Engineer: The target is a bacterial glutathione transferase.

Target sequence: FYRVQREYLEELYPDTAIYPKDIQARARARQIQAWLRSDLVALRTERPTDVIFIQPKSTPLSEEGKKAAEKLFFVAEKLLASDAEFLFGSWSIVDAELALMLQRLIQNGDAVSERLKNYALQQWQRPSVQKWLALRHK

Starting minibinder: SDEEEIEKLLEALRAAIESGEEDEILDLIAKIVKRLEKLMKKAEEEEEEDEEAEETLIRLMRQFAELMRRVYGDDGQELIILFFILLPQQ

Computed backbone of the complex, before any changes:
Amino acid sequence: FYRVQREYLEELYPDTAIYPKDIQARARARQIQAWLRSDLVALRTERPTDVIFIQPKSTPLSEEGKKAAEKLFFVAEKLLASDAEFLFGSWSIVDAELALMLQRLIQNGDAVSERLKNYALQQWQRPSVQKWLALRHK
Amino acid sequence: SDEEEIEKLLEALRAAIESGEEDEILDLIAKIVKRLEKLMKKAEEEEEEDEEAEETLIRLMRQFAELMRRVYGDDGQELIILFFILLPQQ
Repeated sequence: FYRVQREYLEELYPDTAIYPKDIQARARARQIQAWLRSDLVALRTERPTDVIFIQPKSTPLSEEGKKAAEKLFFVAEKLLASDAEFLFGSWSIVDAELALMLQRLIQNGDAVSERLKNYALQQWQRPSVQKWLALRHK
Repeated sequence: SDEEEIEKLLEALRAAIESGEEDEILDLIAKIVKRLEKLMKKAEEEEEEDEEAEETLIRLMRQFAELMRRVYGDDGQELIILFFILLPQQ
């Protein structure tokens, strides 16, 4: 369903550059999306988006939650070589998705490296993301 | 039905846009988003694909996208995609 949903929206809005135009980068972007949606279950459970839209969770991460967070950090650091602003040289929807996963931890006050904090905060400043946040809070 | 409620909300949103009622516009958008999320989750959970239900959902999403573009202009395209890509996130 989510795959069909994304493909359908892209056909409706061909002027929107939400994925990389290079074929290999675009396939990689979709692989990262699939990973973010299918893995890290303990992190999603213990740090739901309620942390962003409602209030922090007081319960510390379990050992499974810590392992999921460490995996997220390891993969994100590798994908964001050096001081890269975006995963693929310019903004794509996957930057918003990765930033959302990181914001689950950052806005809860969990430990996140300065590199990943800066990346996620930069993505949060995007005007469309700010409008999305405002509508979700409403 | 959920489909009928979304259609009524879309009609109300169109009217609110034409009259310039900004607070009502934002409230209706939030309601439509919640109803679309519910409908998409229900469609995912169904044992069998229902082509009529999928076509209805696509038509409703297309109508909503048109109205969002009217409200937000160029930013509306990116915002709609953020809603549909990030909307299922728990």

Analyst: Every structure and effect discussed here comes from computational prediction, not measurement.

Engineer: What does E54L+L57Y do? In the binder's helix 3, Glu54 has no stable contact and Leu57 grazes target Phe1.

Analyst: It outperforms the starting design in silico and becomes the parent sequence. Leu54 packs against target Phe1 and Val4, while Tyr57 only brushes Phe1 and Gln5. That hydrophobic patch probably suits leucine better than a charged residue, though the mutations aren't separated.

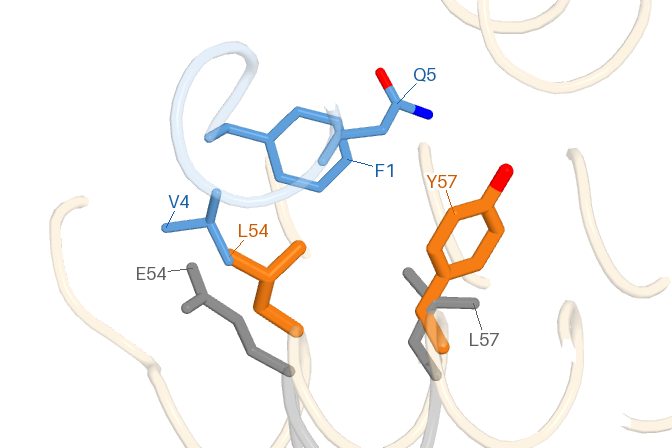
E54L+L57Y near target Phe1, Val4 and Gln5, with the old binder overlaid on the new pose: old side chains gray, new orange, target blue. Dashes in these pictures mark polar contacts in a single prediction; only those that persist from model to model count as bonds in the text.

Engineer: And I29Y+A65L? Ile29, in helix 2, rests on target Leu135; Ala65, in helix 3, has no consistent partner.

Analyst: It scores below the parent. Tyr29 keeps Leu135 and Leu65 reaches target Tyr13, but binder Lys34 and Glu37 lose polar links to the target's C-terminal end. The bulkier tyrosine may displace helix 2.

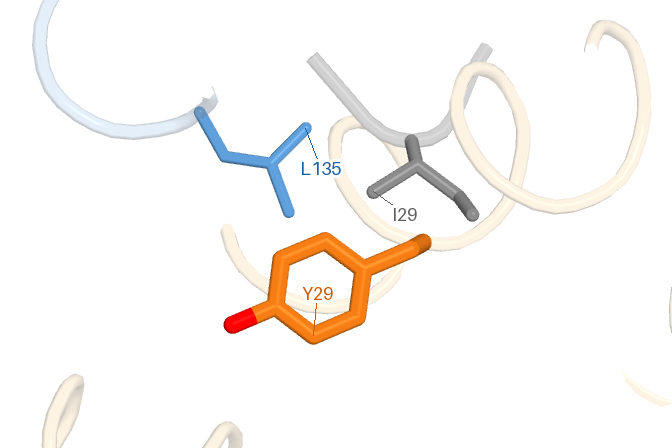
I29Y beside target Leu135.

Engineer: What about R69K+L86F+Q89G? Arg69 hydrogen-bonds to target Tyr13. In helix 4, Leu86 contacts target Glu97 and Trp132, and Gln89 hydrogen-bonds to Glu97 and touches Leu100.

Analyst: The predicted effect is negative. Phe86 adds target Ala96 and Leu100, but Lys69 and Gly89 hold nothing steadily. The extra packing may not repay the lost hydrogen bonds.

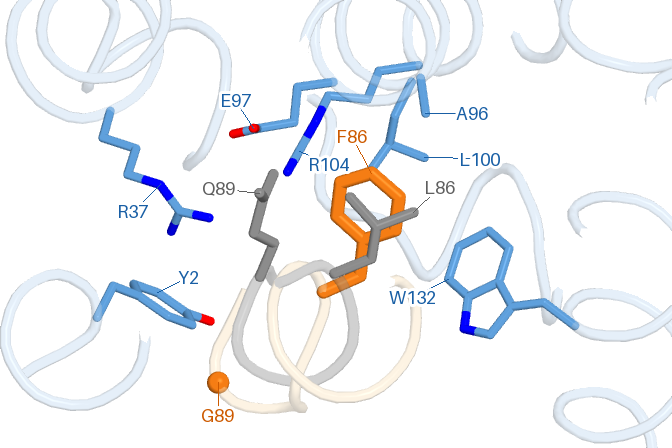
L86F+Q89G with target Ala96, Glu97, Leu100 and Trp132.

Engineer: Then F84T+Q89S? Phe84, in helix 4, lies on target Leu9 and Leu12, and Gln89 has its Glu97 bond.

Analyst: It comes out about level, so the parent stays. Thr84 retains Leu9, and Ser89 only skims target Arg44 and Arg104. Neither the ring nor that hydrogen bond seems indispensable in this combination.

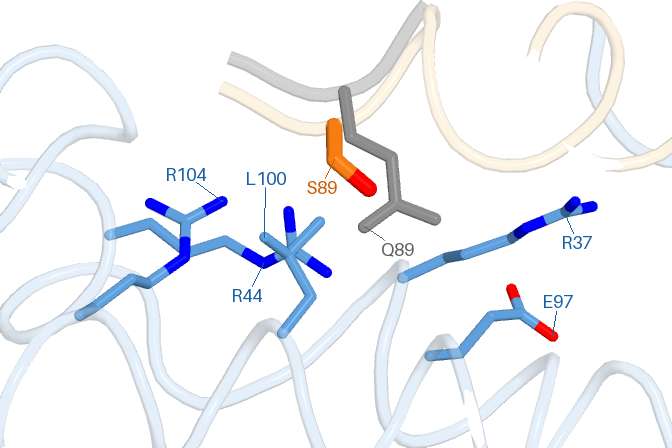
Q89S among target Arg44, Glu97, Leu100 and Arg104.

Engineer: How does L79I fare? Leu79, in helix 4, packs against target Lys131 and Trp132.

Analyst: It comes out far ahead in the prediction and is the new parent. Ile79 keeps both partners and adds target Ser128. Binder Asp75 also reaches Ser128, Tyr72 reaches Leu135, and Leu26 reaches Lys138. Branching closer to the backbone plausibly seats the binder better along this target helix.

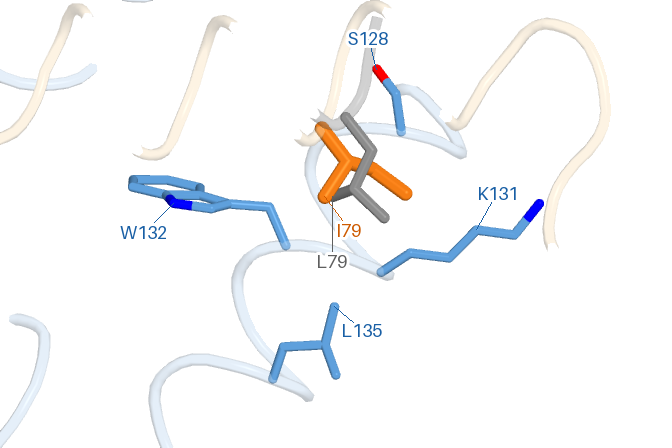
L79I with target Ser128, Lys131, Trp132 and Leu135.

Engineer: Consider K34Q+E78N+L82H. Lys34 grazes target Lys138. In helix 4, Glu78 forms a salt bridge with target Arg126, hydrogen-bonds to Ser128 and touches Trp91; Leu82 sits against Ser128, Val129 and Trp132.

Analyst: It underperforms badly in silico. The binder can't be placed reliably, so its contacts are unknown. Removing the acid and putting polar histidine in a hydrophobic site are both plausible causes.

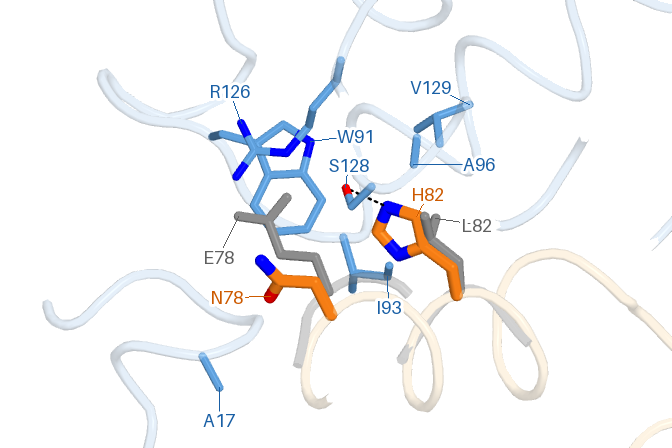
L82H+E78N near target Trp91, Arg126, Ser128 and Val129.

Engineer: What about E78D alone, at that same contact with target Trp91, Arg126 and Ser128?

Analyst: It scores far below the parent. Asp78 keeps the salt bridge, hydrogen bond and packing, so the contacts don't explain the drop. Perhaps a side chain one carbon shorter makes them with poorer geometry.

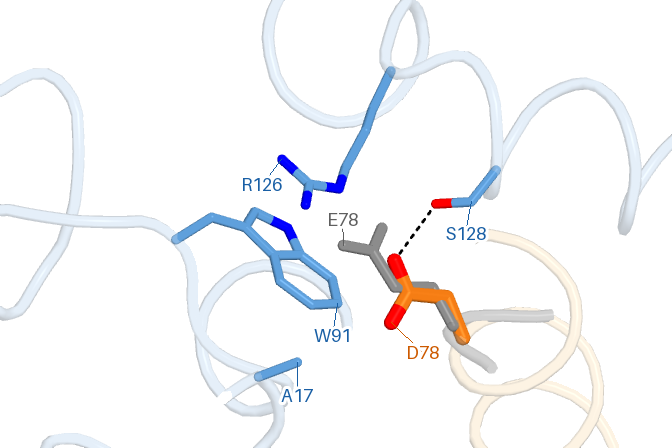
E78D with target Trp91, Arg126 and Ser128.

Engineer: And Q77K+F84I? Gln77, in helix 4, touches target Tyr13 and hydrogen-bonds to Thr16. Phe84 now only brushes target Gln5 and Leu9.

Analyst: The predicted effect is strongly negative. Lys77 keeps Tyr13 but loses the hydrogen bond. Ile84 packs against Gln5 and Leu9, yet binder Leu26, Tyr72 and Asp75 lose the contacts that came with Ile79. Either mutation could be responsible.

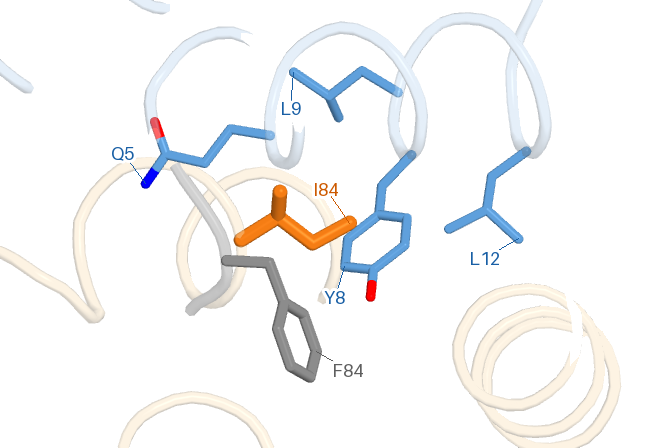
F84I near target Gln5, Tyr8, Leu9 and Leu12.

Engineer: How about A65R+Q77F+I79T? Ala65 skims target Leu12 and Tyr13, Gln77 bonds to Thr16, and Ile79 meets Ser128, Lys131 and Trp132.

Analyst: It falls far behind in the prediction. Arg65 hardly engages, Phe77 trades the hydrogen bond for target Ile18, and Thr79 loses Ser128. Threonine branches like isoleucine but is smaller and polar, so it may fill the site poorly, though it isn't isolated here.

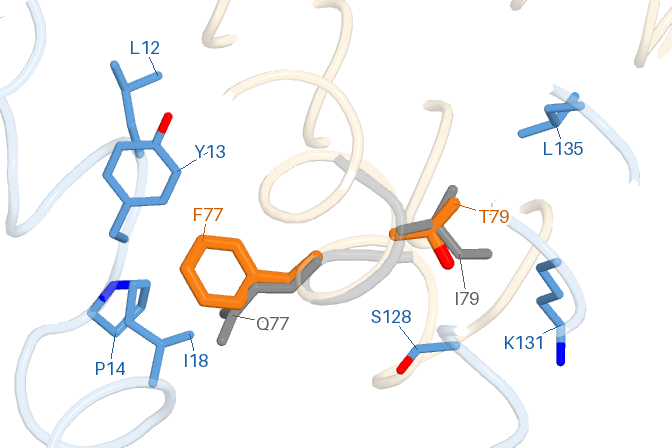
Q77F+I79T with target Tyr13, Ile18, Ser128 and Lys131.

Engineer: What does I29L+E44N do? Both are in helix 2, Ile29 against target Leu135 and Glu44 against Phe1.

Analyst: It is expected to hurt considerably. Both new residues keep those partners, but binder Leu26 and Asp27 lose target Lys138, and Tyr72 loses Leu135. Helix 2 may sit differently, for reasons the contacts leave unclear.

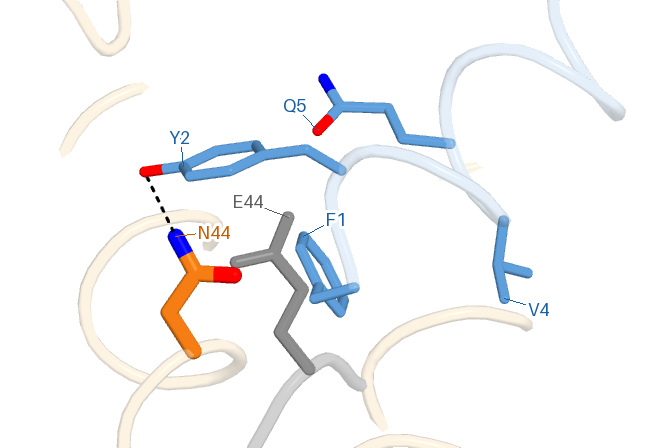
E44N near target Phe1, Tyr2, Val4 and Gln5.

Engineer: Take L26V+E78S+F83Y. Leu26 touches target Lys138, Glu78 pairs with Arg126, and Phe83, in helix 4, lies against Trp132, Leu135 and Arg136.

Analyst: It scores far below the parent, and the binder shifts position. Val26 keeps Lys138, but Ser78 merely grazes target Tyr13. Tyr83 moves to target Leu9, Ile18 and Ile93, hydrogen-bonding to Gln33 and Glu97. Losing the salt bridge while adding a hydroxyl that needs a partner may favor this other arrangement.

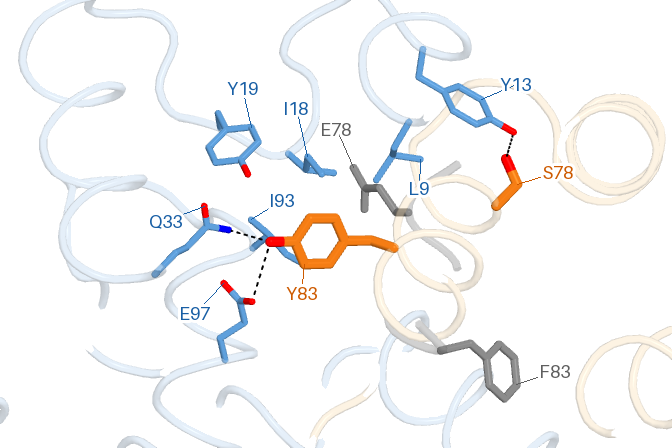
F83Y+E78S with target Leu9, Tyr13, Gln33 and Glu97, the old binder overlaid on the new pose.

Engineer: And L26E+E37M+Q90N? In helix 2, Leu26 contacts target Lys138 and Glu37 grazes Arg136. Gln90, the binder's tail, hydrogen-bonds through its backbone to target Thr49.

Analyst: It outperforms the parent in silico and replaces it. Glu26 keeps Lys138 and forms a salt bridge with target Lys131, while binder Asp75 loses its own. Asn90 touches target Leu100 and hydrogen-bonds to Arg104; Met37 has no lasting contact. An acid beside lysines makes chemical sense, but the gain belongs to the set.

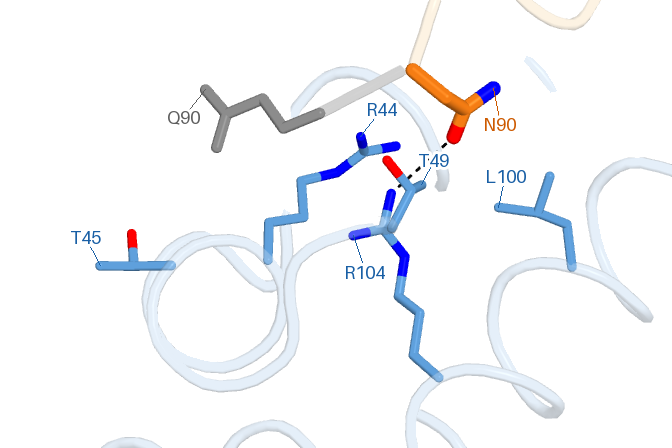
Q90N with target Thr49, Leu100 and Arg104.

Engineer: What about E21D+L54Q+F83M? Glu21 is in a loop without stable contacts, Leu54 covers target Phe1 and Val4, and Phe83 meets Trp132, Leu135 and Arg136.

Analyst: The predicted effect is negative. Asp21 stays unengaged, Gln54 leaves its patch for target Tyr8, and Met83 loses Arg136. Reduced hydrophobic coverage at either site could account for it.

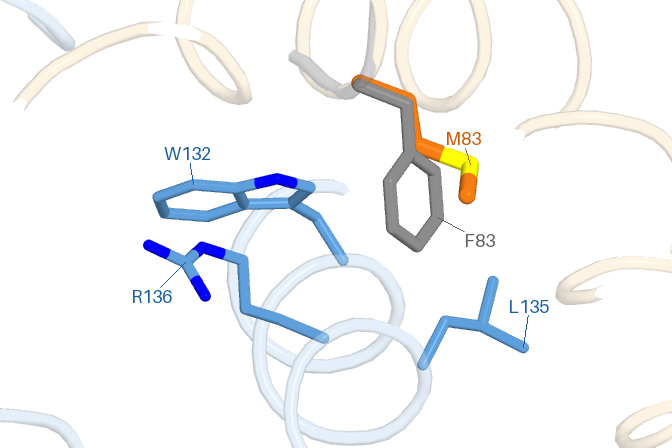
F83M with target Trp132, Leu135 and Arg136.

Engineer: Then R69K+F84I? Arg69 has no steady partner in this parent, and Phe84 just brushes target Leu9.

Analyst: It comes out far behind in the prediction. Lys69 is likewise free and Ile84 packs against Leu9, while binder Asp75, Phe83 and Ile85 lose target Ser128, Arg136 and Ile18, respectively. Helix 4 may be seated differently.

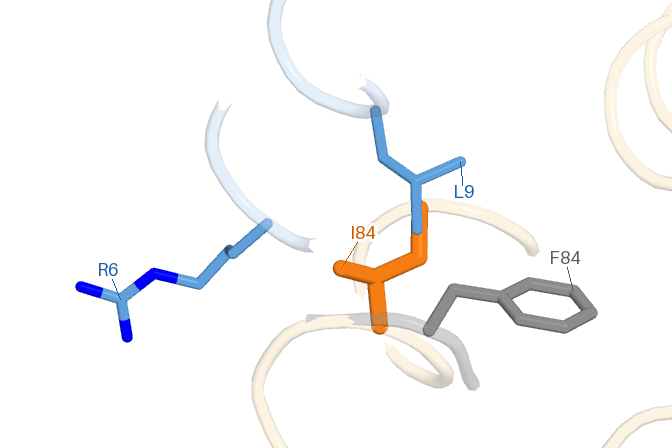
F84I beside target Arg6 and Leu9.

Engineer: What does F84I do by itself, replacing that light touch on target Leu9?

Analyst: It scores far below the parent, so this mutation alone is enough for a large drop. Ile84 contacts target Gln5 and Leu9, but binder Asp75 and Ile85 again lose Ser128 and Ile18. Threonine, also branched, was tolerated alongside Q89S in an earlier parent, so branching alone is an unconvincing explanation. The cause remains uncertain.

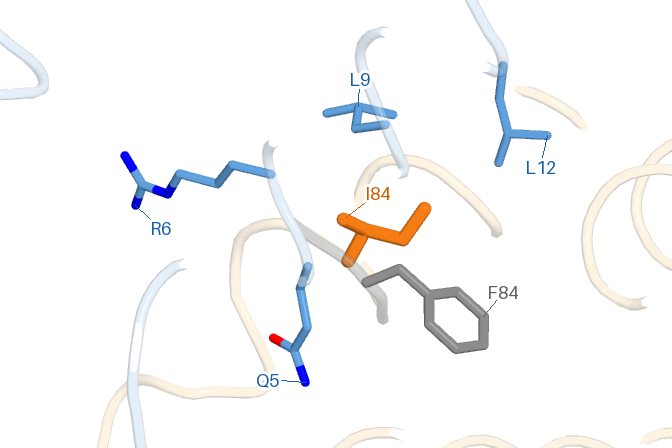
F84I with target Gln5, Arg6, Leu9 and Leu12.

Engineer: And A65L+I80V+I81A? Ala65 grazes target Tyr13. In helix 4, Ile80 packs against Tyr13, and Ile81 against target Ile18 and Ile93.

Analyst: The predicted effect is roughly neutral, and the parent stays. Leu65 covers target Leu12 and Tyr13, while Val80 scarcely reaches Tyr13. Ala81 keeps Ile18 and gains a backbone hydrogen bond with Tyr13. Added bulk on helix 3 may offset the trimming of helix 4.

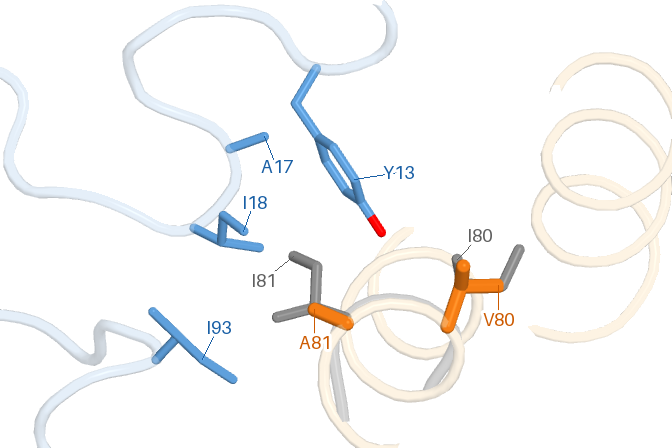
I81A+I80V with target Tyr13, Ile18 and Ile93.

Engineer: How about E49D+L86M+Q89R? Glu49, in a loop, skims target Phe1. Leu86 contacts target Ile93, Ala96, Glu97, Leu100 and Trp132, and Gln89 touches Arg37.

Analyst: It scores about the same and isn't carried forward. Asp49 has no stable partner, Met86 keeps everything but Leu100, and Arg89 touches target Tyr2 as well as Arg37. Flexible, hydrophobic methionine seems an adequate substitute for leucine here.

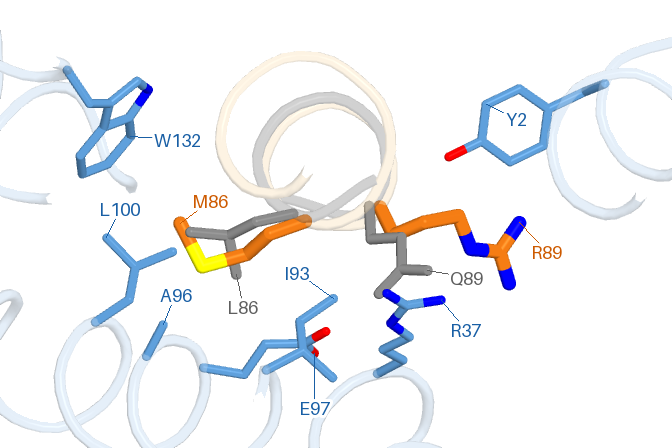
L86M+Q89R with target Tyr2, Arg37, Ile93, Leu100 and Trp132.

Engineer: What of L54I+I79L+N90V? Leu54 covers target Phe1 and Val4, Ile79 meets Ser128 and Lys131, and Asn90 touches Leu100 and bonds to Arg104.

Analyst: It underperforms by a wide margin in silico. Ile54 loses Val4, Leu79 trades Ser128 for Trp132, and Val90 moves to target Thr49 and Phe53 without the hydrogen bond. Undoing L79I is a likely contributor, given its earlier effect alone.

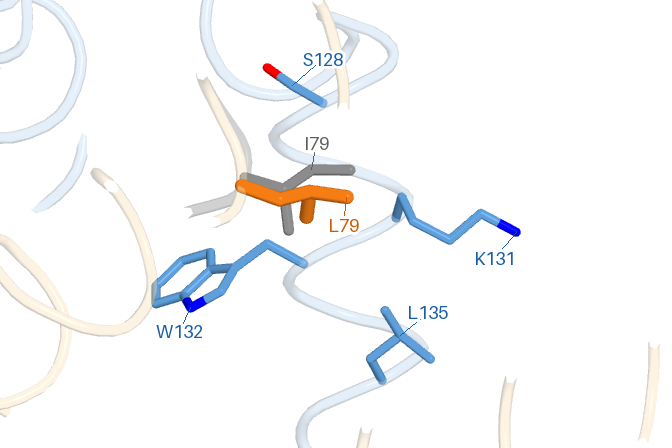
I79L with target Ser128, Lys131, Trp132 and Leu135.

Engineer: Which design is best overall?

Analyst: The one carrying L26E+E37M+E54L+L57Y+L79I+Q90N, which scores far above the start and has a confidently predicted interface.

Final sequence: SDEEEIEKLLEALRAAIESGEEDEIEDLIAKIVKRLMKLMKKAEEEEEEDEEALETYIRLMRQFAELMRRVYGDDGQEIIILFFILLPQN

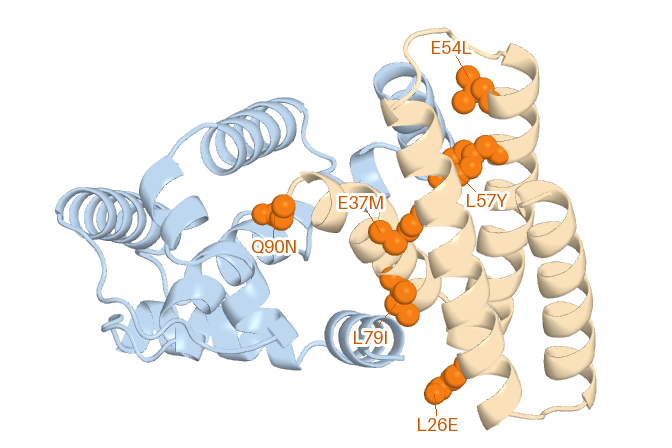
The final complex, target pale blue and binder pale orange, with side chains that differ from the start as orange spheres.

Engineer: So what does this target want from a binder?

Analyst: The predictions favor an interface carried by the binder's helix 4. The clearest preferences are isoleucine at 79, against target Ser128 and Lys131, and glutamate at 78, reaching Arg126 and Ser128. Hydrophobic Leu82, Phe83 and Leu86 gather around target Trp132, while Ile81 and Ile85 cover Ile18 and Ile93.

With less certainty, since these positions changed in groups, they favor leucine at 54 over target Phe1 and Val4, isoleucine at 29 against Leu135, an acid at 26 near Lys131 and Lys138, glutamine at 77 by Tyr13, and asparagine at 90 for Arg104. Binder positions 80, 81 and 89 appear more forgiving in the combinations tried.

They disfavor shortening Glu78 and putting isoleucine at 84, and probably also polar replacements at 79 or 82 and tyrosine at 83. Conservative-looking swaps deserve caution, because a side chain can keep every contact and still fare much worse in the prediction.